A tyrosine stood out at this site, offering a broad aromatic ring for a binder helix to rest against. It belongs to the target, a ribosome recycling factor family protein from Gammaproteobacteria (possibly just one domain of it). All structures and binding outcomes here were computed, and none was measured in an experiment.

Target sequence: MNKQRAIAAENGITVRLPSLIHRIGRDGVNQARVLATQYRCQLQRVRRSRHWQLMGEACEVQSLCLYLKLQPESWGYLIAKLDAELALHGDKLVSIEQRLNQLVLANPSITLAELMLQTDCTLAQARMARMNTEI

Starting binder, a 69-residue minibinder: QQQKKKKKKKKKKKKMYKKMAKKSKKAVKALEKAIKASKDDPDLPVKLVKMLAAAINMIKMYDKAIKSQ

Co-folded model of the target and the binder:
Amino acid sequence: MNKQRAIAAENGITVRLPSLIHRIGRDGVNQARVLATQYRCQLQRVRRSRHWQLMGEACEVQSLCLYLKLQPESWGYLIAKLDAELALHGDKLVSIEQRLNQLVLANPSITLAELMLQTDCTLAQARMARMNTEI
Amino acid sequence: QQQKKKKKKKKKKKKMYKKMAKKSKKAVKALEKAIKASKDDPDLPVKLVKMLAAAINMIKMYDKAIKSQ
């Protein structure tokens, strides 16, 4: 495995889901696994236990949680567990785009070179941030 | 006098962040409405939800910036 996979895992979070089948049923777990995949998350059973875990990047877990909140059916157990863990990882929810946009807003005279130096972003990303804040 | 200039600059920055937070809150409301209207397309809700998450995170960033002024 190369360094790119290890870097992606560093932004990942793990949400523990004790006795998930008992809480939401087998059909609920199957639906949740499909939904998790749509958000690049993995819902899997912890080996030799009744416990499950959901793993994914914090921003993807946040998106999944928001989707569940907007559904007419109740996902209360899963939502509560996702929200509790997301609250511990607020700093992992800041994307490079959001960080760049904040830097431009804080210093409207900031150059593209300064944006790239401070964030290690690409030139395209720096240009996008400038364009997004000029609207 | 130096202190007054610093305070005025902080106030201008705080006003800018409040304005941007208000725009982001309007975007949240529009995105929630669009997500409700798009429930028949399985791919569109995922894209809209990701945009909603980004807007919520921007509101949090602006609120934090306002409090640090």
């Amino acid at each position: 495995m190369n360094k790119q996979r290890a870097i992606a895992a560093e932004n990942g979070i793990t949400v523990r889901l004790p006795s998930l089948i008992h809480r939401i049923g087998r059909d609920g777990v199957n639906q949740a696994r499909v939904l998790a995949t749509q958000y690049r998350c993995q819902l899997q059973r912890v080996r030799r236990s009744r416990h499950w875990q959901l793993m994914g990047e914090a921003c993807e877990v946040q998106s999944l949680c928001l989707y569940l909140k907007l559904q007419p059916e109740s996902w209360g157990y899963l939502i509560a567990k996702l929200d509790a863990e997301l609250a511990l990882h607020g700093d992992k929810l800041v994307s490079i785009e959001q960080r760049l946009n904040q830097l431009v807003l804080a210093n409207p005279s900031i150059t593209l070179a300064e944006l790239m130096l401070q964030t290690d972003c690409t030139l395209a990303q720096a240009r996008m941030a400038r364009m997004n804040t000029e609207i | 006098q130096q202190q007054k200039k610093k305070k005025k600059k902080k106030k201008k920055k705080k006003k800018m962040y409040k304005k941007m937070a208000k725009k982001s809150k309007k975007a949240v409301k529009a995105l929630e409405k669009a997500i409700k209207a798009s429930k028949d397309d399985p791919d569109l809700p995922v894209k809209l939800v990701k945009m909603l998450a980004a807007a919520i995170n921007m509101i949090k960033m602006y609120d934090k910036a306002i409090k640090s002024q």

That tyrosine was Tyr39, and the binder's Val46 lay against it. Further along the binder's second helix, Val49 met target Ser63 and Tyr67, Lys50 formed a salt bridge with target Glu60, and Leu52 and Ile56 covered target Leu66. Binder Asn57 hydrogen-bonded to target Gln62 and the Leu93 backbone, while Met58 and Met61 reached target Gln98. Each variant was made from the best design so far, called the parent sequence.

## Variant 1: I35L/L52W/A54V

Judged against the parent sequence, I35L/L52W/A54V conferred diminished predicted binding. Binder Ile35, in the first helix, had rested on target Leu70, while Leu52 met target Leu66 and Ala54 grazed target Gln98. The variant could not be placed reliably. Tryptophan may have been too bulky beside Leu66, though any of the edits could have contributed. The parent sequence stayed.

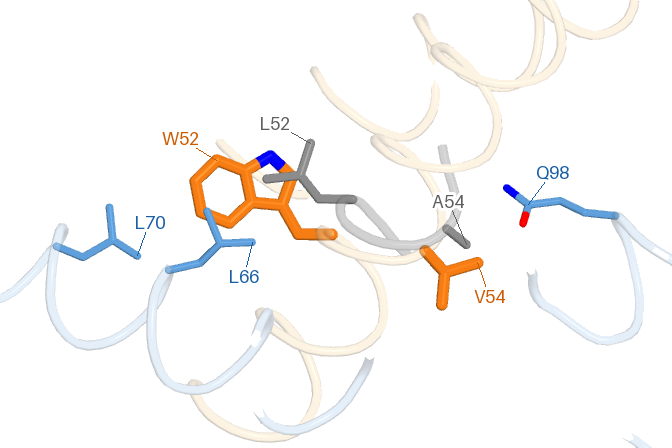
L52W and A54V with target Leu66, Leu70 and Gln98; in the close-ups, old side chains are gray, new ones orange and target residues blue. Throughout, dashed lines are the polar contacts of just the one model drawn; the text goes by what most predictions agree on, which may be fewer bonds.

## Variant 2: V46P/K50R

Swapped into the parent sequence, V46P/K50R boosted predicted binding. Binder Pro46 lay on target Tyr39 as valine had, and proline suits both aromatic faces and the start of a helix. Binder Arg50 kept the salt bridge to target Glu60, packed against that residue and added a hydrogen bond to the target's Gln38 backbone. Its guanidinium group can serve several acceptors at once, which plausibly helped. Both edits were carried forward.

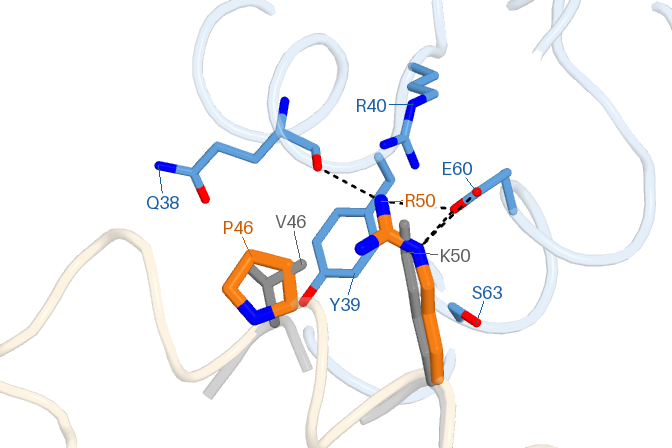
K50R and V46P with target Gln38, Tyr39, Arg40 and Glu60.

## Variant 3: P42Y/P46E/R50Q

Predicted affinity following P42Y/P46E/R50Q turned out far lower, with no dependable pose. The binder's loop residue Pro42 had made no lasting contact. The other edits put a charge where proline had met target Tyr39 and removed the positive partner of target Glu60, making them the likelier causes. None was kept.

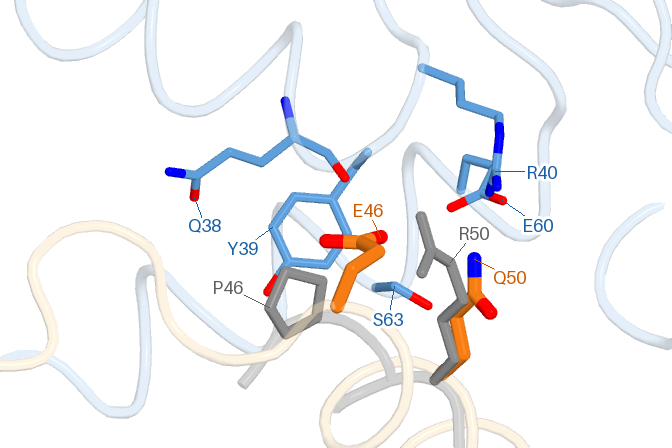
R50Q and P46E, laid onto the earlier pose, with target Gln38, Tyr39 and Glu60.

## Variant 4: I35F/R50L

Relative to the parent sequence, I35F/R50L conferred greatly diminished predicted binding and left the pose uncertain. Binder Ile35 had only brushed target Leu70. Leucine at binder position 50 could supply neither the salt bridge to target Glu60 nor the hydrogen bond to Gln38, although the larger ring at 35 may also have interfered. Both edits were dropped.

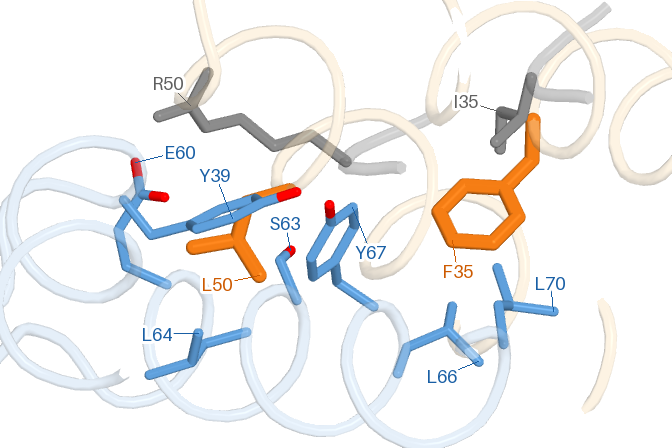
R50L and I35F, laid onto the earlier pose, with target Tyr39, Glu60 and Leu70.

## Variant 5: M20H/I56Q/M58Y

Introduced into the parent sequence, M20H/I56Q/M58Y boosted modelled binding. Binder Met58 had by then only skimmed target Gln102, whereas Tyr58 packed on target Gln98 and hydrogen-bonded to Asn101. A ring tipped with a hydroxyl seems well matched to this amide-rich surface. Binder His20 lightly touched target Leu105 and Glu134, and Tyr17 settled onto Leu105, while Gln56 made less contact with target Leu66 than isoleucine had. All three edits were carried forward, their separate effects unknown.

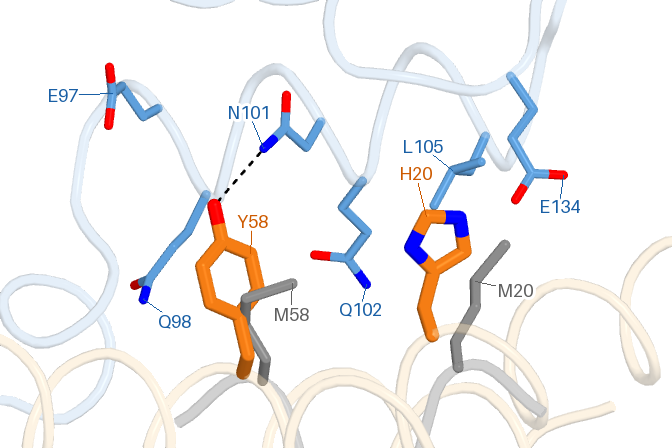
M58Y and M20H with target Gln98, Asn101, Leu105 and Glu134.

## Variant 6: K6P/S24T/Y58F

Computed affinity following K6P/S24T/Y58F came out lower. Binder positions 6 and 24 had no stable target contact before or after. Phe58 still lay on target Gln98 but, lacking the hydroxyl, lost the hydrogen bond to Asn101, and the binder shifted. That lost bond was the most visible candidate for the decline. The parent sequence was retained.

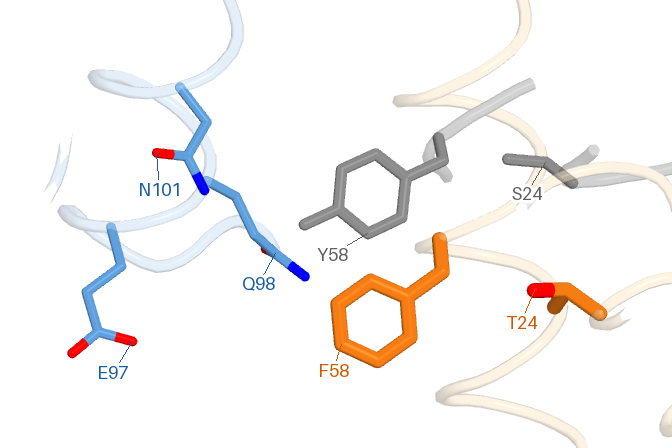
Y58F and S24T with target Glu97, Gln98 and Asn101.

## Variant 7: Y17L/Y62T

Compared with the parent sequence, Y17L/Y62T conferred weaker predicted binding. The two binder tyrosines, one on each helix, had both pressed on target Leu105. Leu17 kept that contact, but the short Thr62 no longer reached the target. Less complete burial of Leu105 probably accounted for the loss, and the edits were discarded.

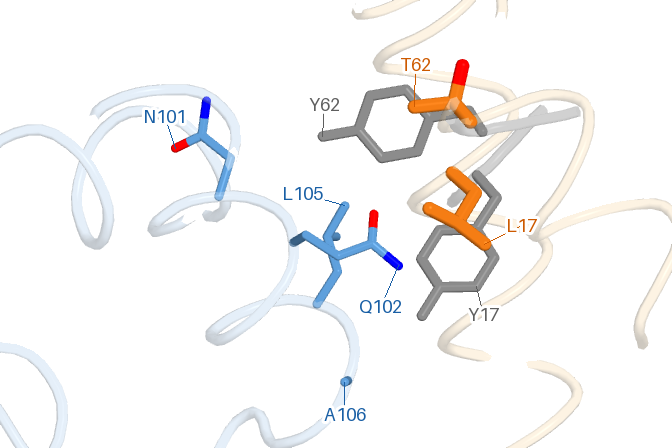
Y17L and Y62T with target Gln102, Leu105 and Ala106.

## Variant 8: P46M/R50K/A53T

Placed in the parent sequence, P46M/R50K/A53T severely impaired predicted binding. Binder Met46 contacted target Gln38 as well as Tyr39. Lys50 kept the Glu60 salt bridge and met Tyr39, but lost the bond to the Gln38 backbone. Binder Thr53, replacing an alanine that had made only light contact, packed on target Gln62 and hydrogen-bonded to Ser63. These contacts did not explain so large a drop. Nothing was carried forward.

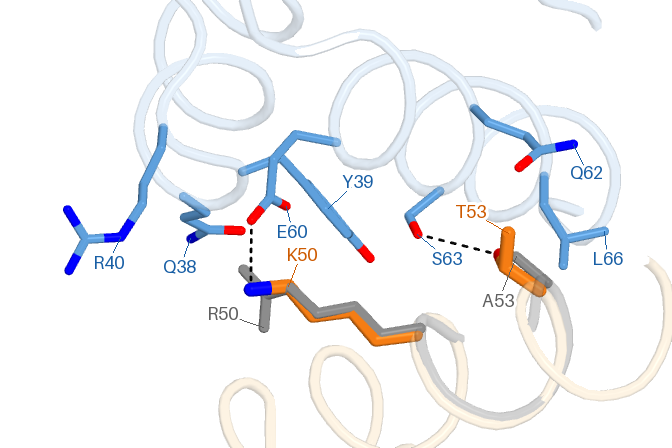
R50K and A53T with target Gln38, Glu60, Gln62 and Ser63.

## Variant 9: L52I/A53G/Y58F

Modelled affinity following L52I/A53G/Y58F was far lower, and no trustworthy pose emerged. The edits reshaped the side chain facing target Leu66, removed the methyl group beside target Gln62 and Ser63, and deleted the hydroxyl that had bonded to target Asn101. Glycine may also have loosened the binder's second helix. The parent sequence stood.

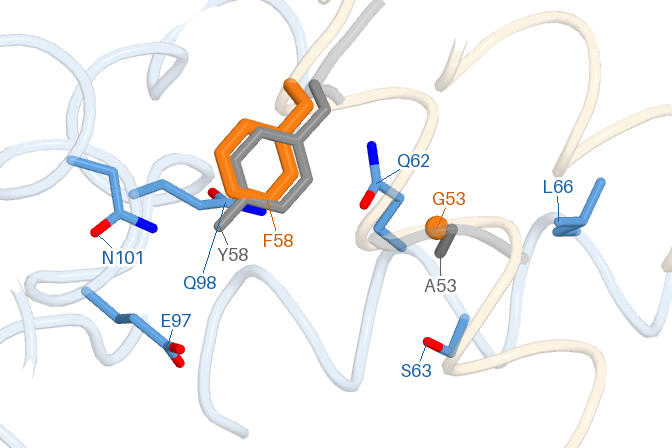
Y58F and A53G with target Gln62, Ser63, Gln98 and Asn101.

## Variant 10: L52Q/A54M/N57H

Judged against the parent sequence, L52Q/A54M/N57H conferred much poorer predicted binding, without a reliable pose. Binder Leu52 had covered target Leu66, Asn57 had hydrogen-bonded to target Gln62, and Ala54 had lacked a consistent partner. A polar glutamine was presumably a poor match for Leu66, though the two larger residues could also have disturbed the fit. The edits were set aside.

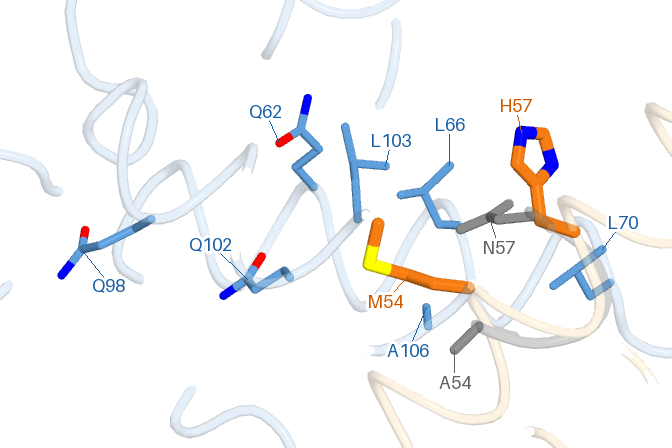
N57H and A54M with target Gln62, Leu66 and Gln98.

## Variant 11: N57G/A65M

Swapped into the parent sequence, N57G/A65M did not appreciably alter predicted binding. Binder Gly57 gave up the hydrogen bond to target Gln62 and made one through its backbone to Gln98. Binder Met65 reached target Gln102, Leu105 and Ala106, which alanine had not, and Gln56 closed in on target Leu66. Gains and losses may have cancelled, and the parent sequence remained.

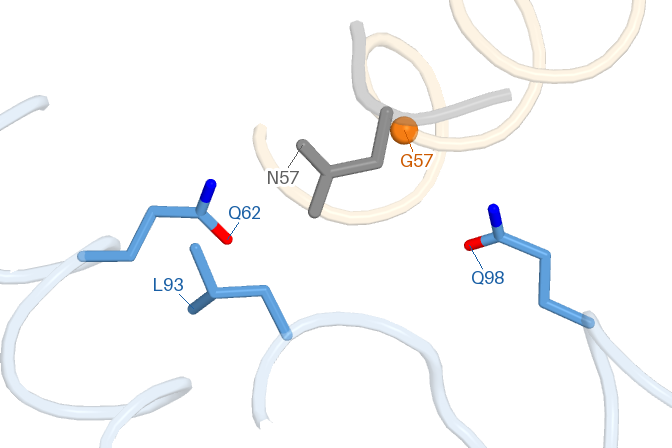
N57G with target Gln62, Leu93 and Gln98.

## Variant 12: K6P/P45V

Predicted affinity following K6P/P45V turned out higher. Binder Pro45 had only grazed target Tyr39, whereas Val45 set its branched nonpolar side chain against target Tyr67. Binder Gln56 also gained packing on target Leu66. Position 6 stayed off the interface, so valine was the likelier contributor, though it was not tested alone. Both edits were carried forward.

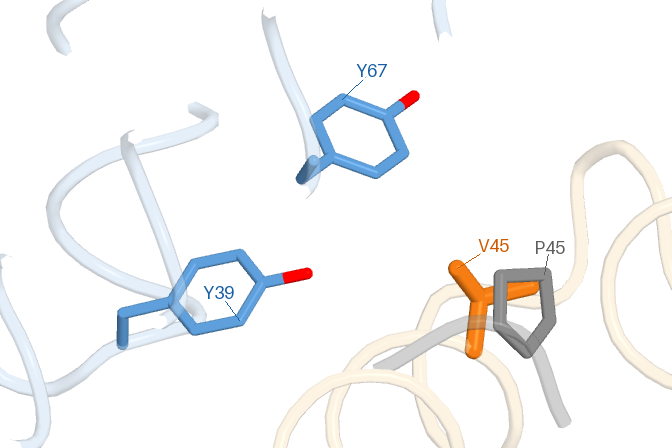
P45V with target Tyr39 and Tyr67.

## Variant 13: Y17W/I35M

Set against the parent sequence, Y17W/I35M conferred diminished computed binding. Binder Tyr17 had both packed on target Leu105 and hydrogen-bonded to its backbone, and tryptophan kept only the packing. Binder Met35 made fuller contact with target Leu70, but Gln56 lost its packing on Leu66. The extra bulk apparently did not make up for those losses, so neither edit was kept.

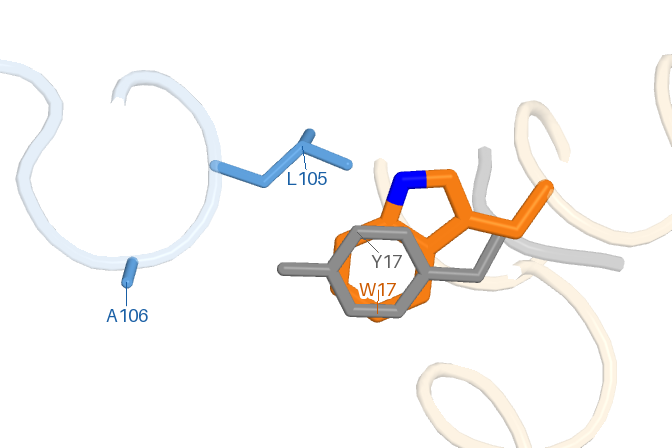
Y17W with target Leu105 and Ala106.

## Variant 14: P46E/R50Q

Introduced into the parent sequence, P46E/R50Q sharply impaired predicted binding and gave no credible pose. This repeated variant 3 on a newer parent sequence without the loop edit, so the pair alone was enough to do the damage. Losing the binder's proline on target Tyr39, its arginine at target Glu60, or both probably undid this end of the interface. The edits were dropped.

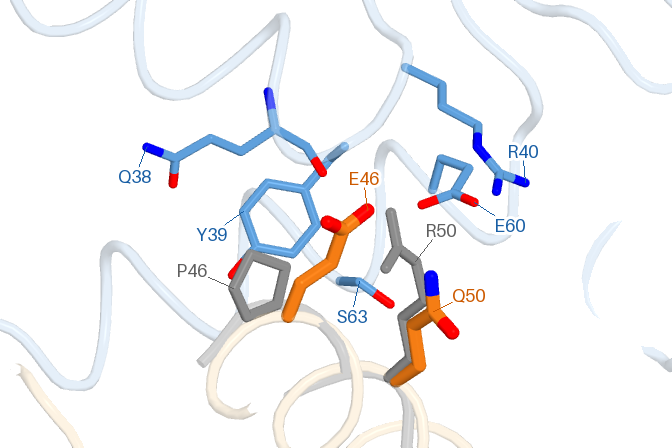
R50Q and P46E, laid onto the earlier pose, with target Tyr39, Arg40 and Glu60.

## Variant 15: Q1H/K10R/A65M

Computed affinity following Q1H/K10R/A65M came out higher. Binder positions 1 and 10 made no lasting target contact in either form. Met65 extended its flexible, nonpolar side chain onto target Gln102 and Ala106, and binder His20 gained packing on Leu105. Unlike in variant 11, Asn57 remained, which may have let the methionine's benefit show. All three edits were carried forward.

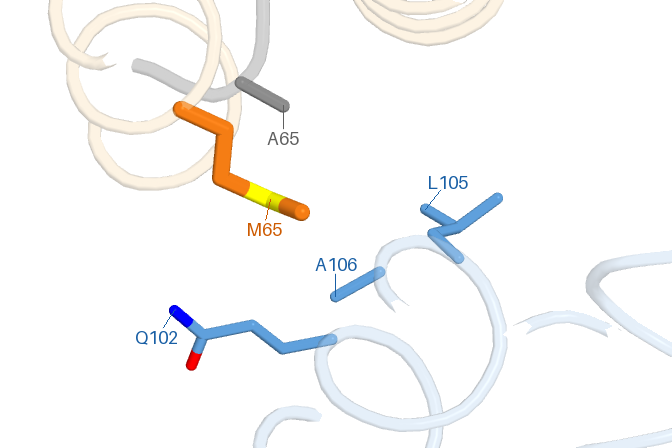
A65M with target Gln102, Leu105 and Ala106.

## Variant 16: K13Y/P46D/Y58N

Relative to the parent sequence, K13Y/P46D/Y58N conferred far weaker predicted binding, with the pose unresolved. Binder Lys13 had hydrogen-bonded to the target's Ala106 backbone, Pro46 had lain on Tyr39, and Tyr58 had engaged Gln98 and Asn101. Both ends of the interface were altered at once, so no single edit could be blamed. None was retained.

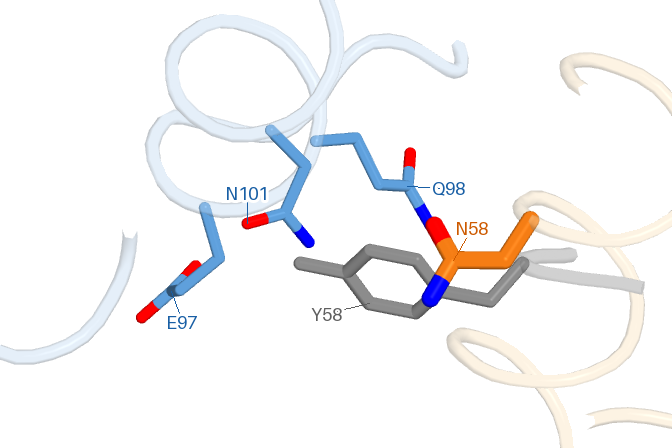
Y58N with target Glu97, Gln98 and Asn101.

## Variant 17: K13I/L52V/M65V

Placed in the parent sequence, K13I/L52V/M65V severely impaired modelled binding. Binder Ile13 lost the hydrogen bond to target Ala106 and only brushed Leu105. Val52 still met target Leu66, while Val65 contacted Leu105 instead of Gln102 and Ala106. The binder shifted, its Met16 and His20 came off Leu105, and Tyr58 lost its bond to Asn101. The shorter side chains probably could not hold the earlier arrangement, and the parent sequence stayed.

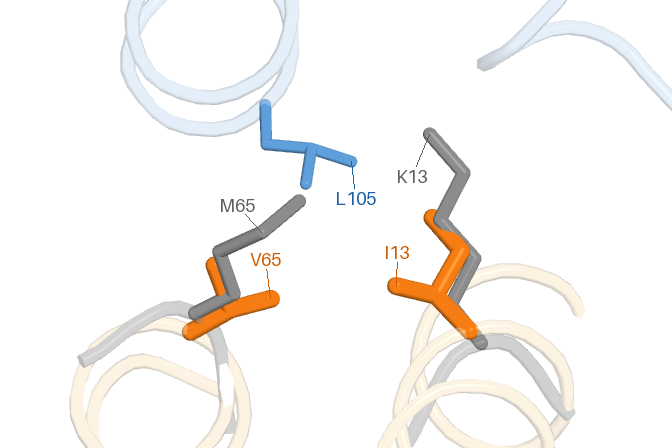
M65V and K13I with target Leu105, the old binder laid onto the new pose.

## The resulting design

Variant 15 was the best overall, with far better predicted binding than the start and a confidently modelled interface. It carried Q1H/K6P/K10R/M20H/P45V/V46P/K50R/I56Q/M58Y/A65M.

Final sequence: HQQKKPKKKRKKKKKMYKKHAKKSKKAVKALEKAIKASKDDPDLVPKLVRMLAAAQNYIKMYDKMIKSQ

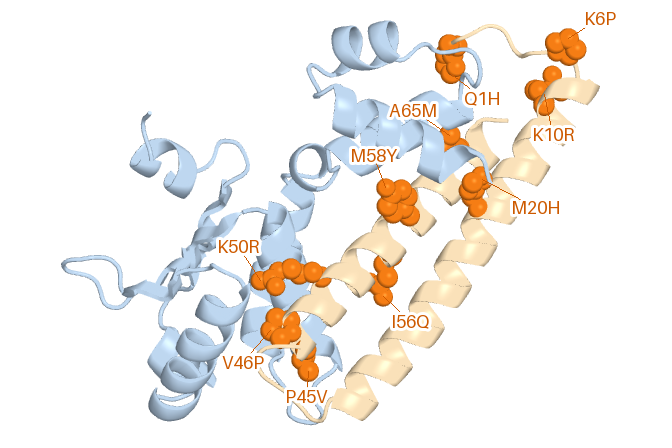
The final complex, with the target pale blue, the binder pale orange and side chains that differ from the start as orange spheres.

## What this target wants

At one end of the site, the predictions favored compact nonpolar binder residues against target Tyr39 and Tyr67 (Val45, Pro46 and Val49), with Arg50 joining target Glu60 to the Gln38 backbone. In the middle, they favored Leu52 on target Leu66 and alanine at 53, while Gln56 and Asn57 supplied contacts with Leu66 and Gln62.

At the other end, they favored Tyr58 for packing on target Gln98 and bonding to Asn101, and methionines at 61 and 65 along target Gln102. Binder Met16, Tyr17, His20 and Tyr62 surrounded target Leu105, and Lys13 bonded to the Ala106 backbone.

Because edits came in groups, the cautions are inferences. The predictions disfavored acidic residues at binder position 46, uncharged ones at 50, replacing Leu52, removing the Tyr58 hydroxyl, and shortening the side chains around target Leu105.